Nanobody designs against a cyanobacterial iron-sulfur cluster assembly protein

The target was an iron-sulfur cluster assembly accessory protein from Cyanobacteriota, and the binder was a nanobody of 126 residues.

Target sequence: MTVRLSPTAAREIERQRTVRDRPNSLVHLSVRTGGCSGLYYVMDLVDTAAEGDRICYSGNLTIAIDASSTSYLENLALDYGEDLMGGSFRFQNPQAIQHCSCGHSFKTASD

Starting nanobody: QVQLVESGGGLVQAGGSLRLSCAVSGRSFSTANVGWFRQAPGKEREFVAGINGYGGSTYVADSAKGRFTISRDNAKNSVYLQMDSLKPEDTALYYCAANQKIATGFPPPEEVYDYWGQGTQVTVSS

Folding the sequences together gives this model.
Amino acid sequence: MTVRLSPTAAREIERQRTVRDRPNSLVHLSVRTGGCSGLYYVMDLVDTAAEGDRICYSGNLTIAIDASSTSYLENLALDYGEDLMGGSFRFQNPQAIQHCSCGHSFKTASD
Amino acid sequence: QVQLVESGGGLVQAGGSLRLSCAVSGRSFSTANVGWFRQAPGKEREFVAGINGYGGSTYVADSAKGRFTISRDNAKNSVYLQMDSLKPEDTALYYCAANQKIATGFPPPEEVYDYWGQGTQVTVSS
Repeated sequence: MTVRLSPTAAREIERQRTVRDRPNSLVHLSVRTGGCSGLYYVMDLVDTAAEGDRICYSGNLTIAIDASSTSYLENLALDYGEDLMGGSFRFQNPQAIQHCSCGHSFKTASD
Repeated sequence: QVQLVESGGGLVQAGGSLRLSCAVSGRSFSTANVGWFRQAPGKEREFVAGINGYGGSTYVADSAKGRFTISRDNAKNSVYLQMDSLKPEDTALYYCAANQKIATGFPPPEEVYDYWGQGTQVTVSS
């Protein structure tokens, strides 16, 4: 299981940890049903990984991947970009055959 | 803990404007992602517009695109929905809602939002 963060994504996550006064928190990544394409990403800060979470590391960040989500997120690359409308995370997901226009909701072949 | 209070609703003629306010209490306003939803009588609640806390990205539903603008004022701990060119079809109870995720999709499903206001009524007459 490999999830990778670009330098800009890692920097933004570190900023979020600082702003929330959670410098030792882990990034929790999961996929839930719903959204415009049937599945959607959720990324949160947590203090500890849950039982069954798969652990990845990217620089100083620990990424805990929800056990039920691992097949949806294999080899995900996460990026972050800013434009005139503000900043957003971009999910570059090899498992997705389609993303909605926002890029945070997606469909897989088996869905 | 996040508490949300909407204000600014009322009765307006078609073609008019209103600005809704969502006052967000608690020390975590700057990290809150805030969305506006609306529910007309007999209809399901639908997403209208949202603004992220961490990057300030906005999204406006297709039904409101070009007419509604969402913004935030961190000094006042408030999120605003500016509604221009109002139509009778915009008549609904408008809710603000919030979550504190560091990323989620737009439009997010209602289930992502952990905190909800009580709603403010907007009525647009012909």

The site on the target took in a helix running through Glu12, Gln16 and Arg20, strands carrying Arg32, Tyr40 through Leu45, Phe89 and Phe91, and a loop bearing His104. The starting nanobody met it mostly with CDR3, whose Ile102 and Ala103 formed backbone hydrogen bonds with the target's Met43. Residues are numbered sequentially along each chain, without an antibody numbering scheme.

All structures and outcomes here are a structural model's predictions, plausible but unverified by measurement. Each design made one or more swaps in the running best, which at first was the starting nanobody.

The first design was Gly105→Pro in CDR3, where the glycine only grazed the target's Tyr41 and His104. Predicted recognition of the target improved, and this became the running best. The proline packed against Tyr40 and His104, while the binder's CDR2 traded hydrogen bonds to the target's Gly87 for one to Met85. The ring probably added contact surface and stiffened the loop.

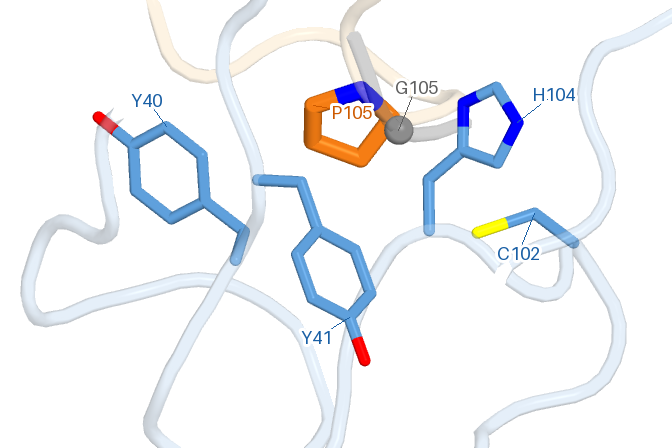
Gly105→Pro near the target's Tyr40 and His104, with the old side chain in gray, the new one in orange and target residues in blue. In every panel, a dashed line is a polar contact in that particular model; only those that persist from model to model count as bonds in the text.

Next came Tyr54→Arg/Phe106→Trp/Pro109→Lys. Tyr54, in CDR2, brushed the target's Arg15 and Gln16, while in CDR3 Phe106 brushed its Cys102 and Pro109 rested on its Tyr40. Computationally, this binder compared unfavorably with the running best. Arg54 reached Glu12 and hydrogen-bonded to Tyr80, Trp106 packed on Cys102, and Lys109 stayed on Tyr40. These contacts did not explain the loss.

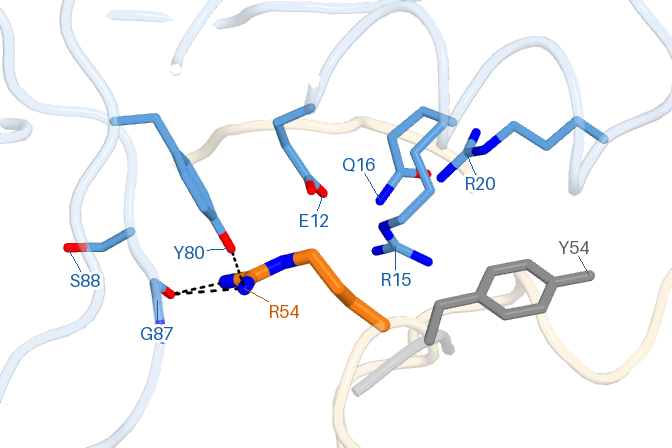
Tyr54→Arg with the target's Glu12, Arg15, Gln16 and Tyr80.

Pro109→Gly/Val112→Ile changed two CDR3 residues that both lay against the target's Tyr40. The pair sharply reduced predicted affinity. Gly109 made no lasting contact, and Ile112 packed on the target's Val42 instead. Uncovering Tyr40 and loosening the loop could both have contributed.

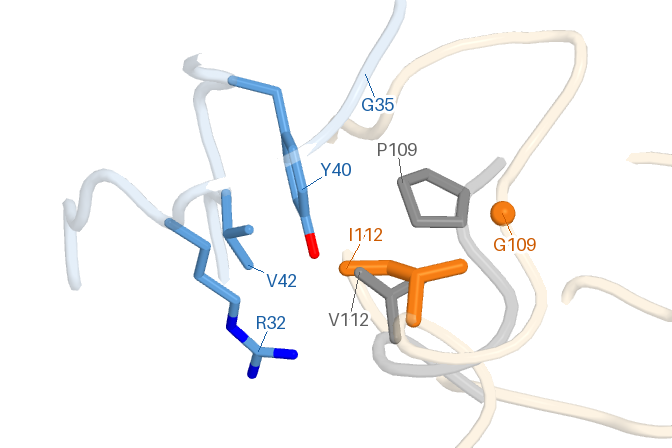
Pro109→Gly/Val112→Ile with the target's Tyr40 and Val42.

Thr104→Val altered a CDR3 residue whose backbone hydrogen-bonded to the target's His104. The computed verdict was an equivalent binder, and the running best stood. Valine, similar in shape, kept the backbone bond, suggesting that the threonine hydroxyl mattered little.

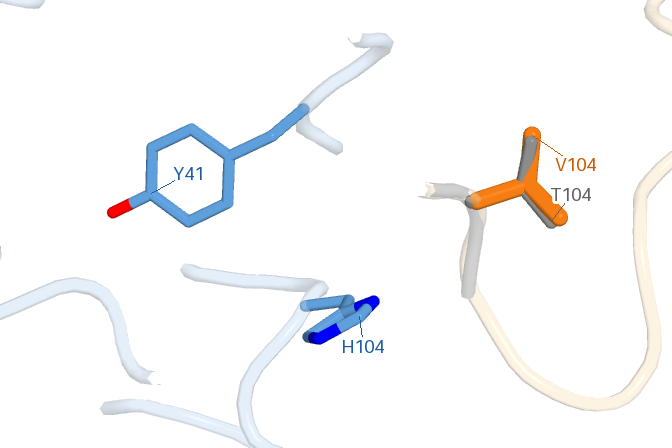
The binder's Thr104→Val beside the target's Tyr41 and His104.

Tyr54→Trp enlarged the CDR2 ring that skimmed the target's Arg15 and Gln16. Modelled recognition was about equal to that of the running best, so the tyrosine stayed. Tryptophan hydrogen-bonded to Gln16 and packed on Val19, but these additions brought no clear benefit.

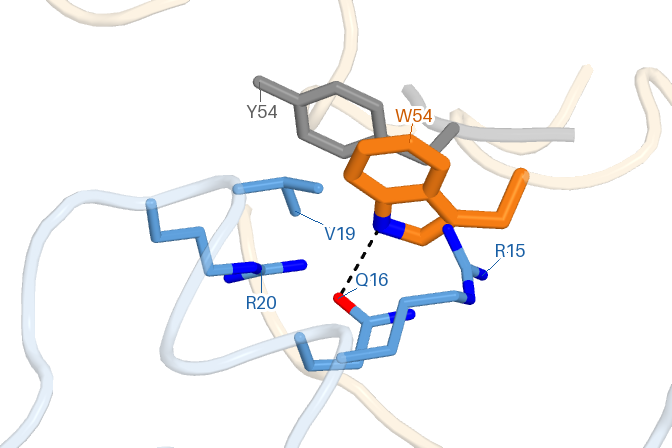
Tyr54→Trp with the target's Arg15, Gln16 and Val19.

In Pro109→Leu/Glu111→Gln, the proline had leaned on the target's Tyr40, and the CDR3 glutamate had lightly touched Arg32 and Tyr40. This binder was computed to bind less well than the running best. Leu109 packed on Gly35 and Tyr40, and Gln111 only grazed Tyr40. Losing proline's rigidity, or a negative charge near Arg32, may have been the cost.

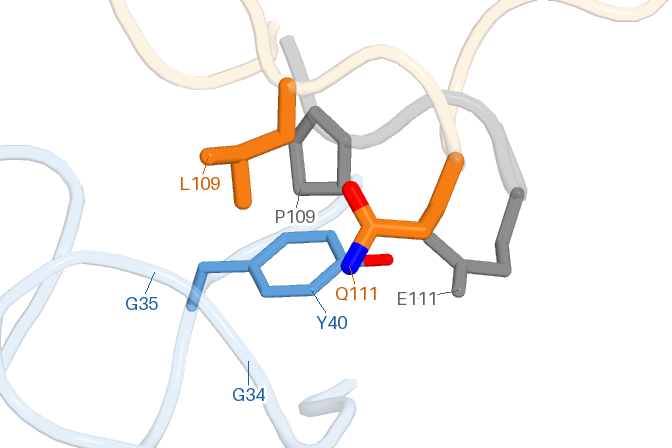
Pro109→Leu/Glu111→Gln with the target's Gly35 and Tyr40.

Thr104→Val/Val112→Glu combined swaps at the residue bonded to the target's His104 and a residue resting on its Tyr40. Together they enhanced predicted affinity, and both entered the running best. Val104 kept the backbone bond. Glu112 packed against Arg32 and Tyr40, forming a salt bridge with the first and a hydrogen bond with the second. Since Thr104→Val alone had been neutral, the gain probably came from the glutamate, which suited a positive charge and a hydroxyl lying close together.

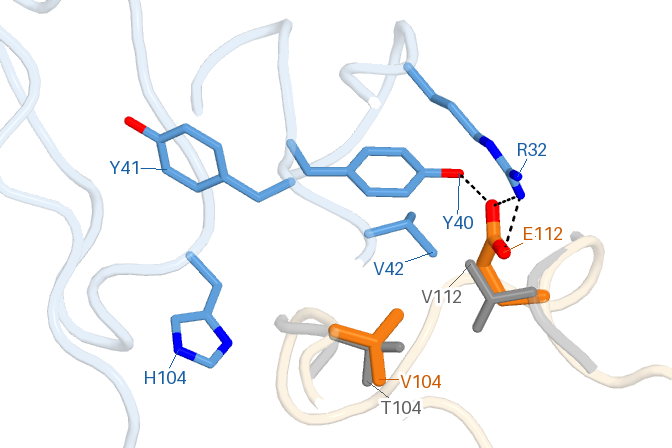
Thr104→Val/Val112→Glu with the target's Arg32, Tyr40 and His104.

Gln100→Glu/Val104→Thr/Glu112→Ile followed. In CDR3, the backbones of Gln100 and Val104 bonded to the target's Arg20 and His104 respectively, while Glu112 held Arg32 and Tyr40. The model's verdict was an impaired binder. Both backbone bonds survived, but Ile112 merely packed on Tyr40, and the binder's Glu111 took up a hydrogen bond to that tyrosine. The missing salt bridge was a likely cause, though the charge at position 100 could have contributed.

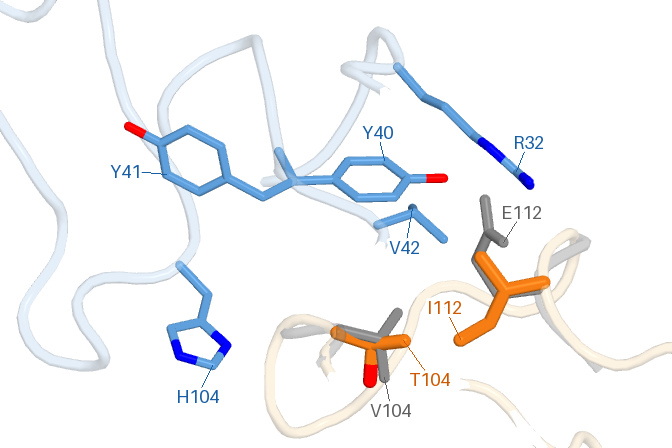
Val104→Thr/Glu112→Ile with the target's Arg32, Tyr40 and His104.

Ser28→Thr/Gly53→Leu/Gln100→Tyr made one swap in each CDR. Neither Ser28 nor Gly53 had a stable contact, and Gln100 had its backbone bond to the target's Arg20. Predicted recognition improved, and all three were carried into the running best. Thr28 brushed the target's Val19 and Arg20, Leu53 stayed out of contact, and Tyr100 kept the backbone bond. The binder's Thr31 gained a backbone hydrogen bond to Arg20, although its Arg27 came near the like charges of Arg20 and Arg22. The loops may have settled better around Arg20, but no single swap could be credited.

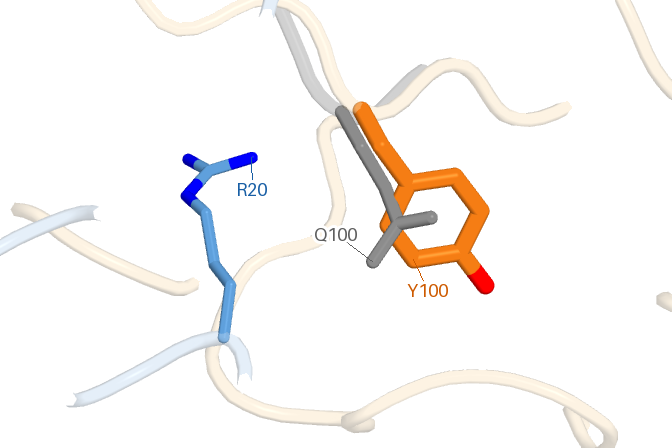
Gln100→Tyr beside the target's Arg20.

Ile102→Asp changed the CDR3 residue that nestled among the target's Gln16, Arg20, Met43 and Leu45 and paired its backbone with Met43. Computationally, this binder fared far worse than the running best. The model could not place it on the target with confidence. Burying a charge in a largely greasy pocket between helix and strand was probably too costly.

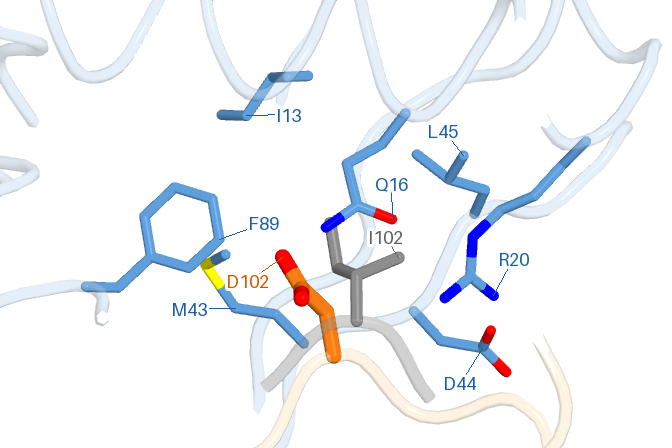
Ile102→Asp, overlaid on the running best's pose, with the target's Gln16, Arg20, Met43 and Leu45.

Ile102→Tyr put an aromatic ring in place of the same isoleucine, against the target's Met43 and Leu45. The swap greatly reduced predicted affinity. Tyrosine kept the backbone pairing, hydrogen-bonded to Glu12 and packed on Ile13, Gln16, Arg20, Met43 and Phe89. However, it left Leu45, and the binder's Thr31 lost its bond to Arg20. For all its contacts, the ring may have been too bulky for the nanobody to seat well.

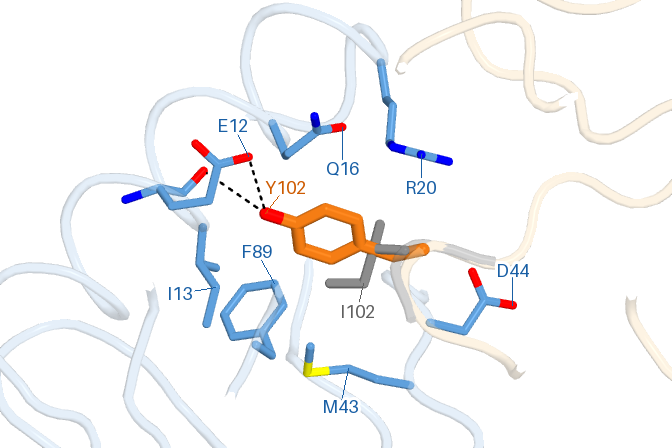
Ile102→Tyr with the target's Glu12, Ile13, Met43 and Phe89.

Then came Tyr54→Phe/Tyr100→Arg/Ile102→Val. By now Tyr54 hydrogen-bonded to the target's Glu12 and Arg15, while Tyr100 bonded to Arg20 and Ile102 filled its pocket. The predicted result was a badly impaired binder. Phe54, lacking a hydroxyl, only packed on Gln16. Arg100 kept its backbone bond but brought positive charge close to Arg20 and Arg22. Val102 stayed on the strands but no longer reached the helix. Any of these could have hurt.

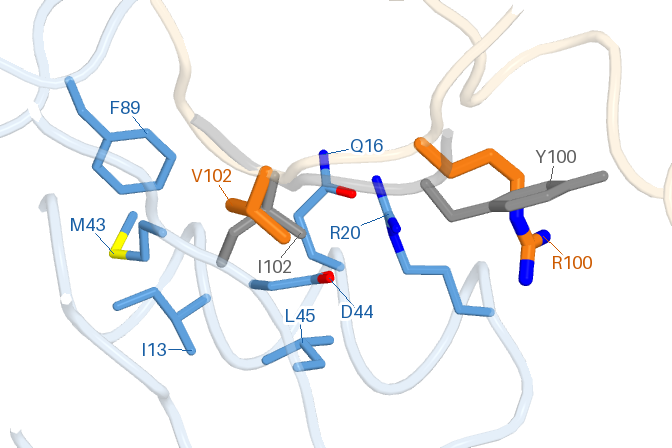
Tyr100→Arg/Ile102→Val with the target's Arg20, Met43 and Leu45.

Lys101→Arg/Ile102→Trp/Glu112→Arg involved three CDR3 positions. Lys101 lay across the target's Val42 and Asp44 near Arg32, Ile102 sat against Met43, and Glu112 paired with Arg32. Modelled recognition was far poorer than in the running best, and no reliable bound arrangement emerged. An oversized ring in the pocket and a reversed charge facing Arg32 were both plausible causes.

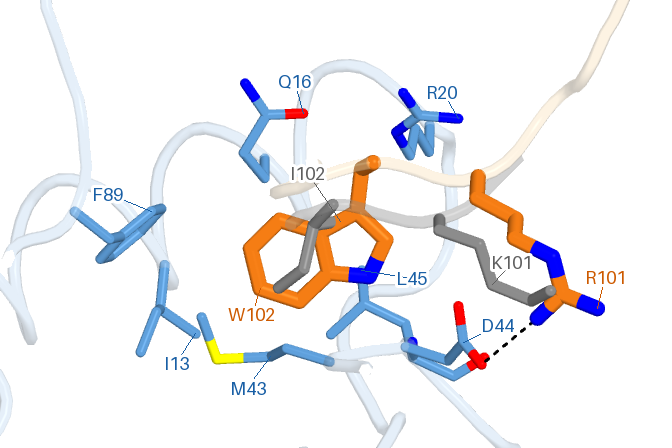
Lys101→Arg/Ile102→Trp with the target's Gln16, Met43, Asp44 and Leu45.

Lys101→Trp changed only the lysine lying over the target's Val42 and Asp44. This binder was computed to bind much less well than the running best. Tryptophan packed on the same two residues and removed a like charge near Arg32, so the contacts offered little explanation. Lysine had formed a salt bridge with Asp44 in the starting design, and its charge or slender shape may still have mattered.

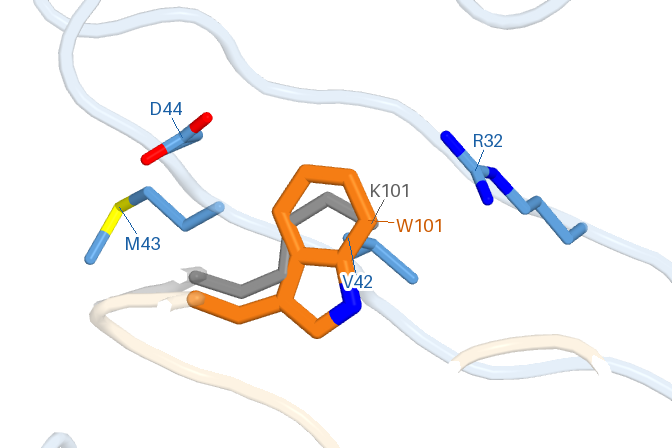
Lys101→Trp with the target's Arg32, Val42 and Asp44.

In Arg27→Gln/Ile102→Leu/Val104→Asn, the CDR1 arginine had sat near the target's Arg20 and Arg22, the isoleucine in its pocket, and the valine beside His104. The swaps lowered predicted affinity. Gln27 had no lasting contact, Leu102 kept most of the pocket but lost Arg20, and Asn104 retained the backbone bond. The binder's Thr31 also lost its bond to Arg20, and Pro105 came off His104. These losses may have outweighed any relief from repulsion.

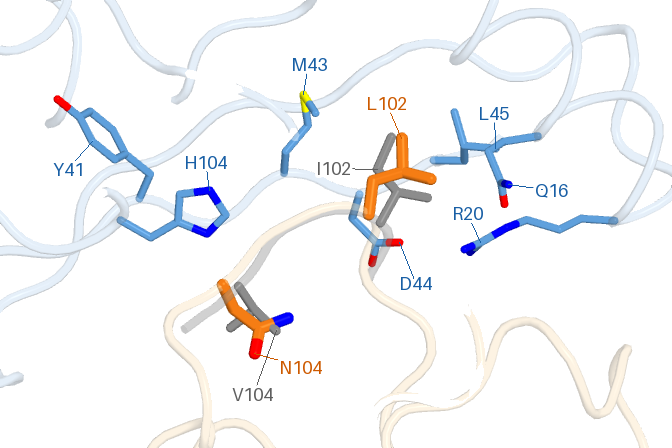
Ile102→Leu/Val104→Asn with the target's Arg20, Met43, Leu45 and His104.

Thr28→Ile/Thr31→Arg altered CDR1, where Thr28 brushed the target's Val19 and Arg20, and Thr31 both packed on Arg20 and hydrogen-bonded to it. The computed verdict was a weaker binder. Ile28 packed on Arg20, but Arg31 hardly reached it, and the binder's Tyr54 lost its bond to Arg15. Replacing a snug contact with a long, like-charged side chain was a possible reason.

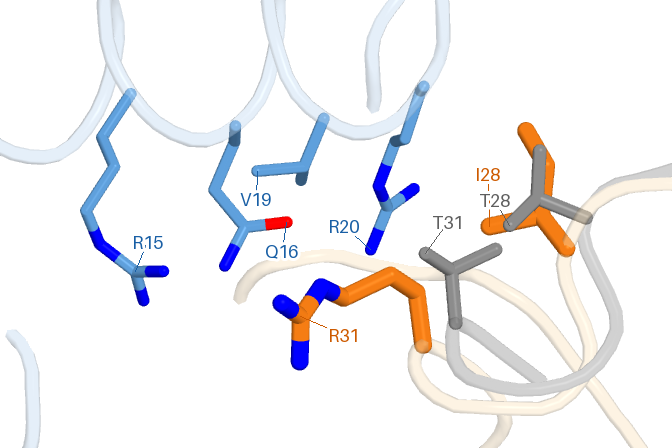
Thr28→Ile/Thr31→Arg with the target's Arg15, Val19 and Arg20.

Thr31→Asp/Tyr100→Glu/Pro105→Ile changed two residues bonded to the target's Arg20 and the proline resting on Tyr40 and His104. Predicted recognition fell far below that of the running best. Asp31 added a salt bridge with Arg20, Glu100 kept its backbone bond, and Ile105 packed on the target's Tyr40, His104 and Ser105. Meanwhile the binder's Tyr54 lost contacts with Arg15 and Gln16, and Ile102 lost Arg20. A looser CDR3 or weaker grip on the helix may have outweighed the new salt bridge.

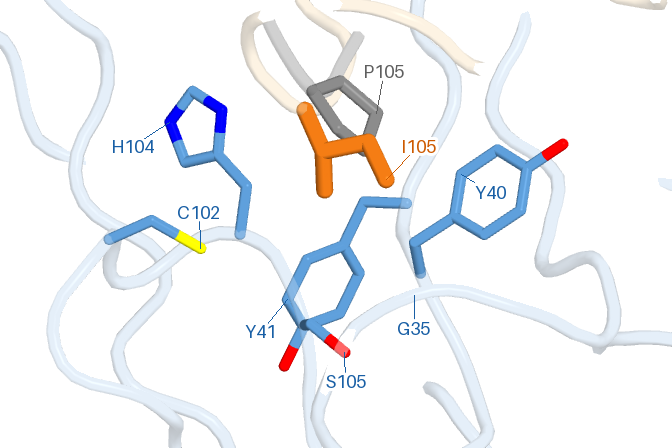
The binder's Pro105→Ile with the target's Tyr40, His104 and Ser105.

The best design overall carried Ser28→Thr/Gly53→Leu/Gln100→Tyr/Thr104→Val/Gly105→Pro/Val112→Glu. It was predicted to bind far better than the starting nanobody, with a confidently modelled interface.

Final nanobody: QVQLVESGGGLVQAGGSLRLSCAVSGRTFSTANVGWFRQAPGKEREFVAGINLYGGSTYVADSAKGRFTISRDNAKNSVYLQMDSLKPEDTALYYCAANYKIAVPFPPPEEEYDYWGQGTQVTVSS

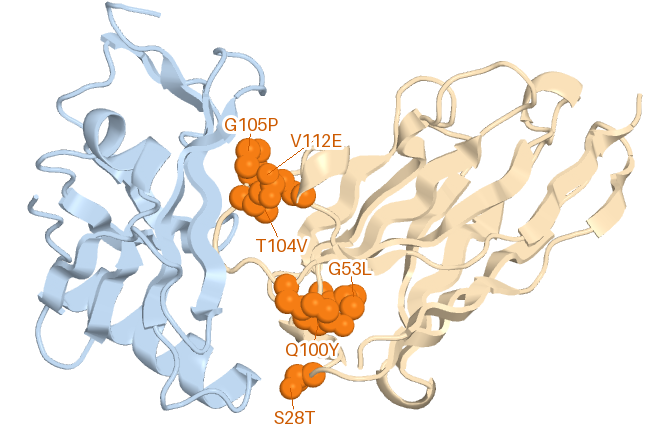
The final complex, with the target in pale blue, the binder in pale orange and side chains that differ from the start as orange spheres.

For this target, the predictions favor a CDR3 that pairs its backbone with the target's Met43 through binder positions 102 and 103, with isoleucine at 102 filling the pocket between helix and strand and lysine at 101 lying over Val42 and Asp44. Around the target's Tyr40 they favor proline at 105 and glutamate at 112, which also pairs with Arg32. They support keeping Pro109 too, though it was never changed alone. Position 104 works through its backbone and accepts threonine or valine. Along the target's helix, the favored arrangement has Thr31 and Tyr100 bonding to Arg20 through their backbones, with tyrosine at 54, where tryptophan did about as well.

The predictions argue against aspartate or a large ring at 102 and tryptophan at 101. Less firmly, because these swaps came in groups, they discourage smaller or reshaped aliphatic side chains at 102 and new positive charges facing the target's Arg20, Arg22 or Arg32.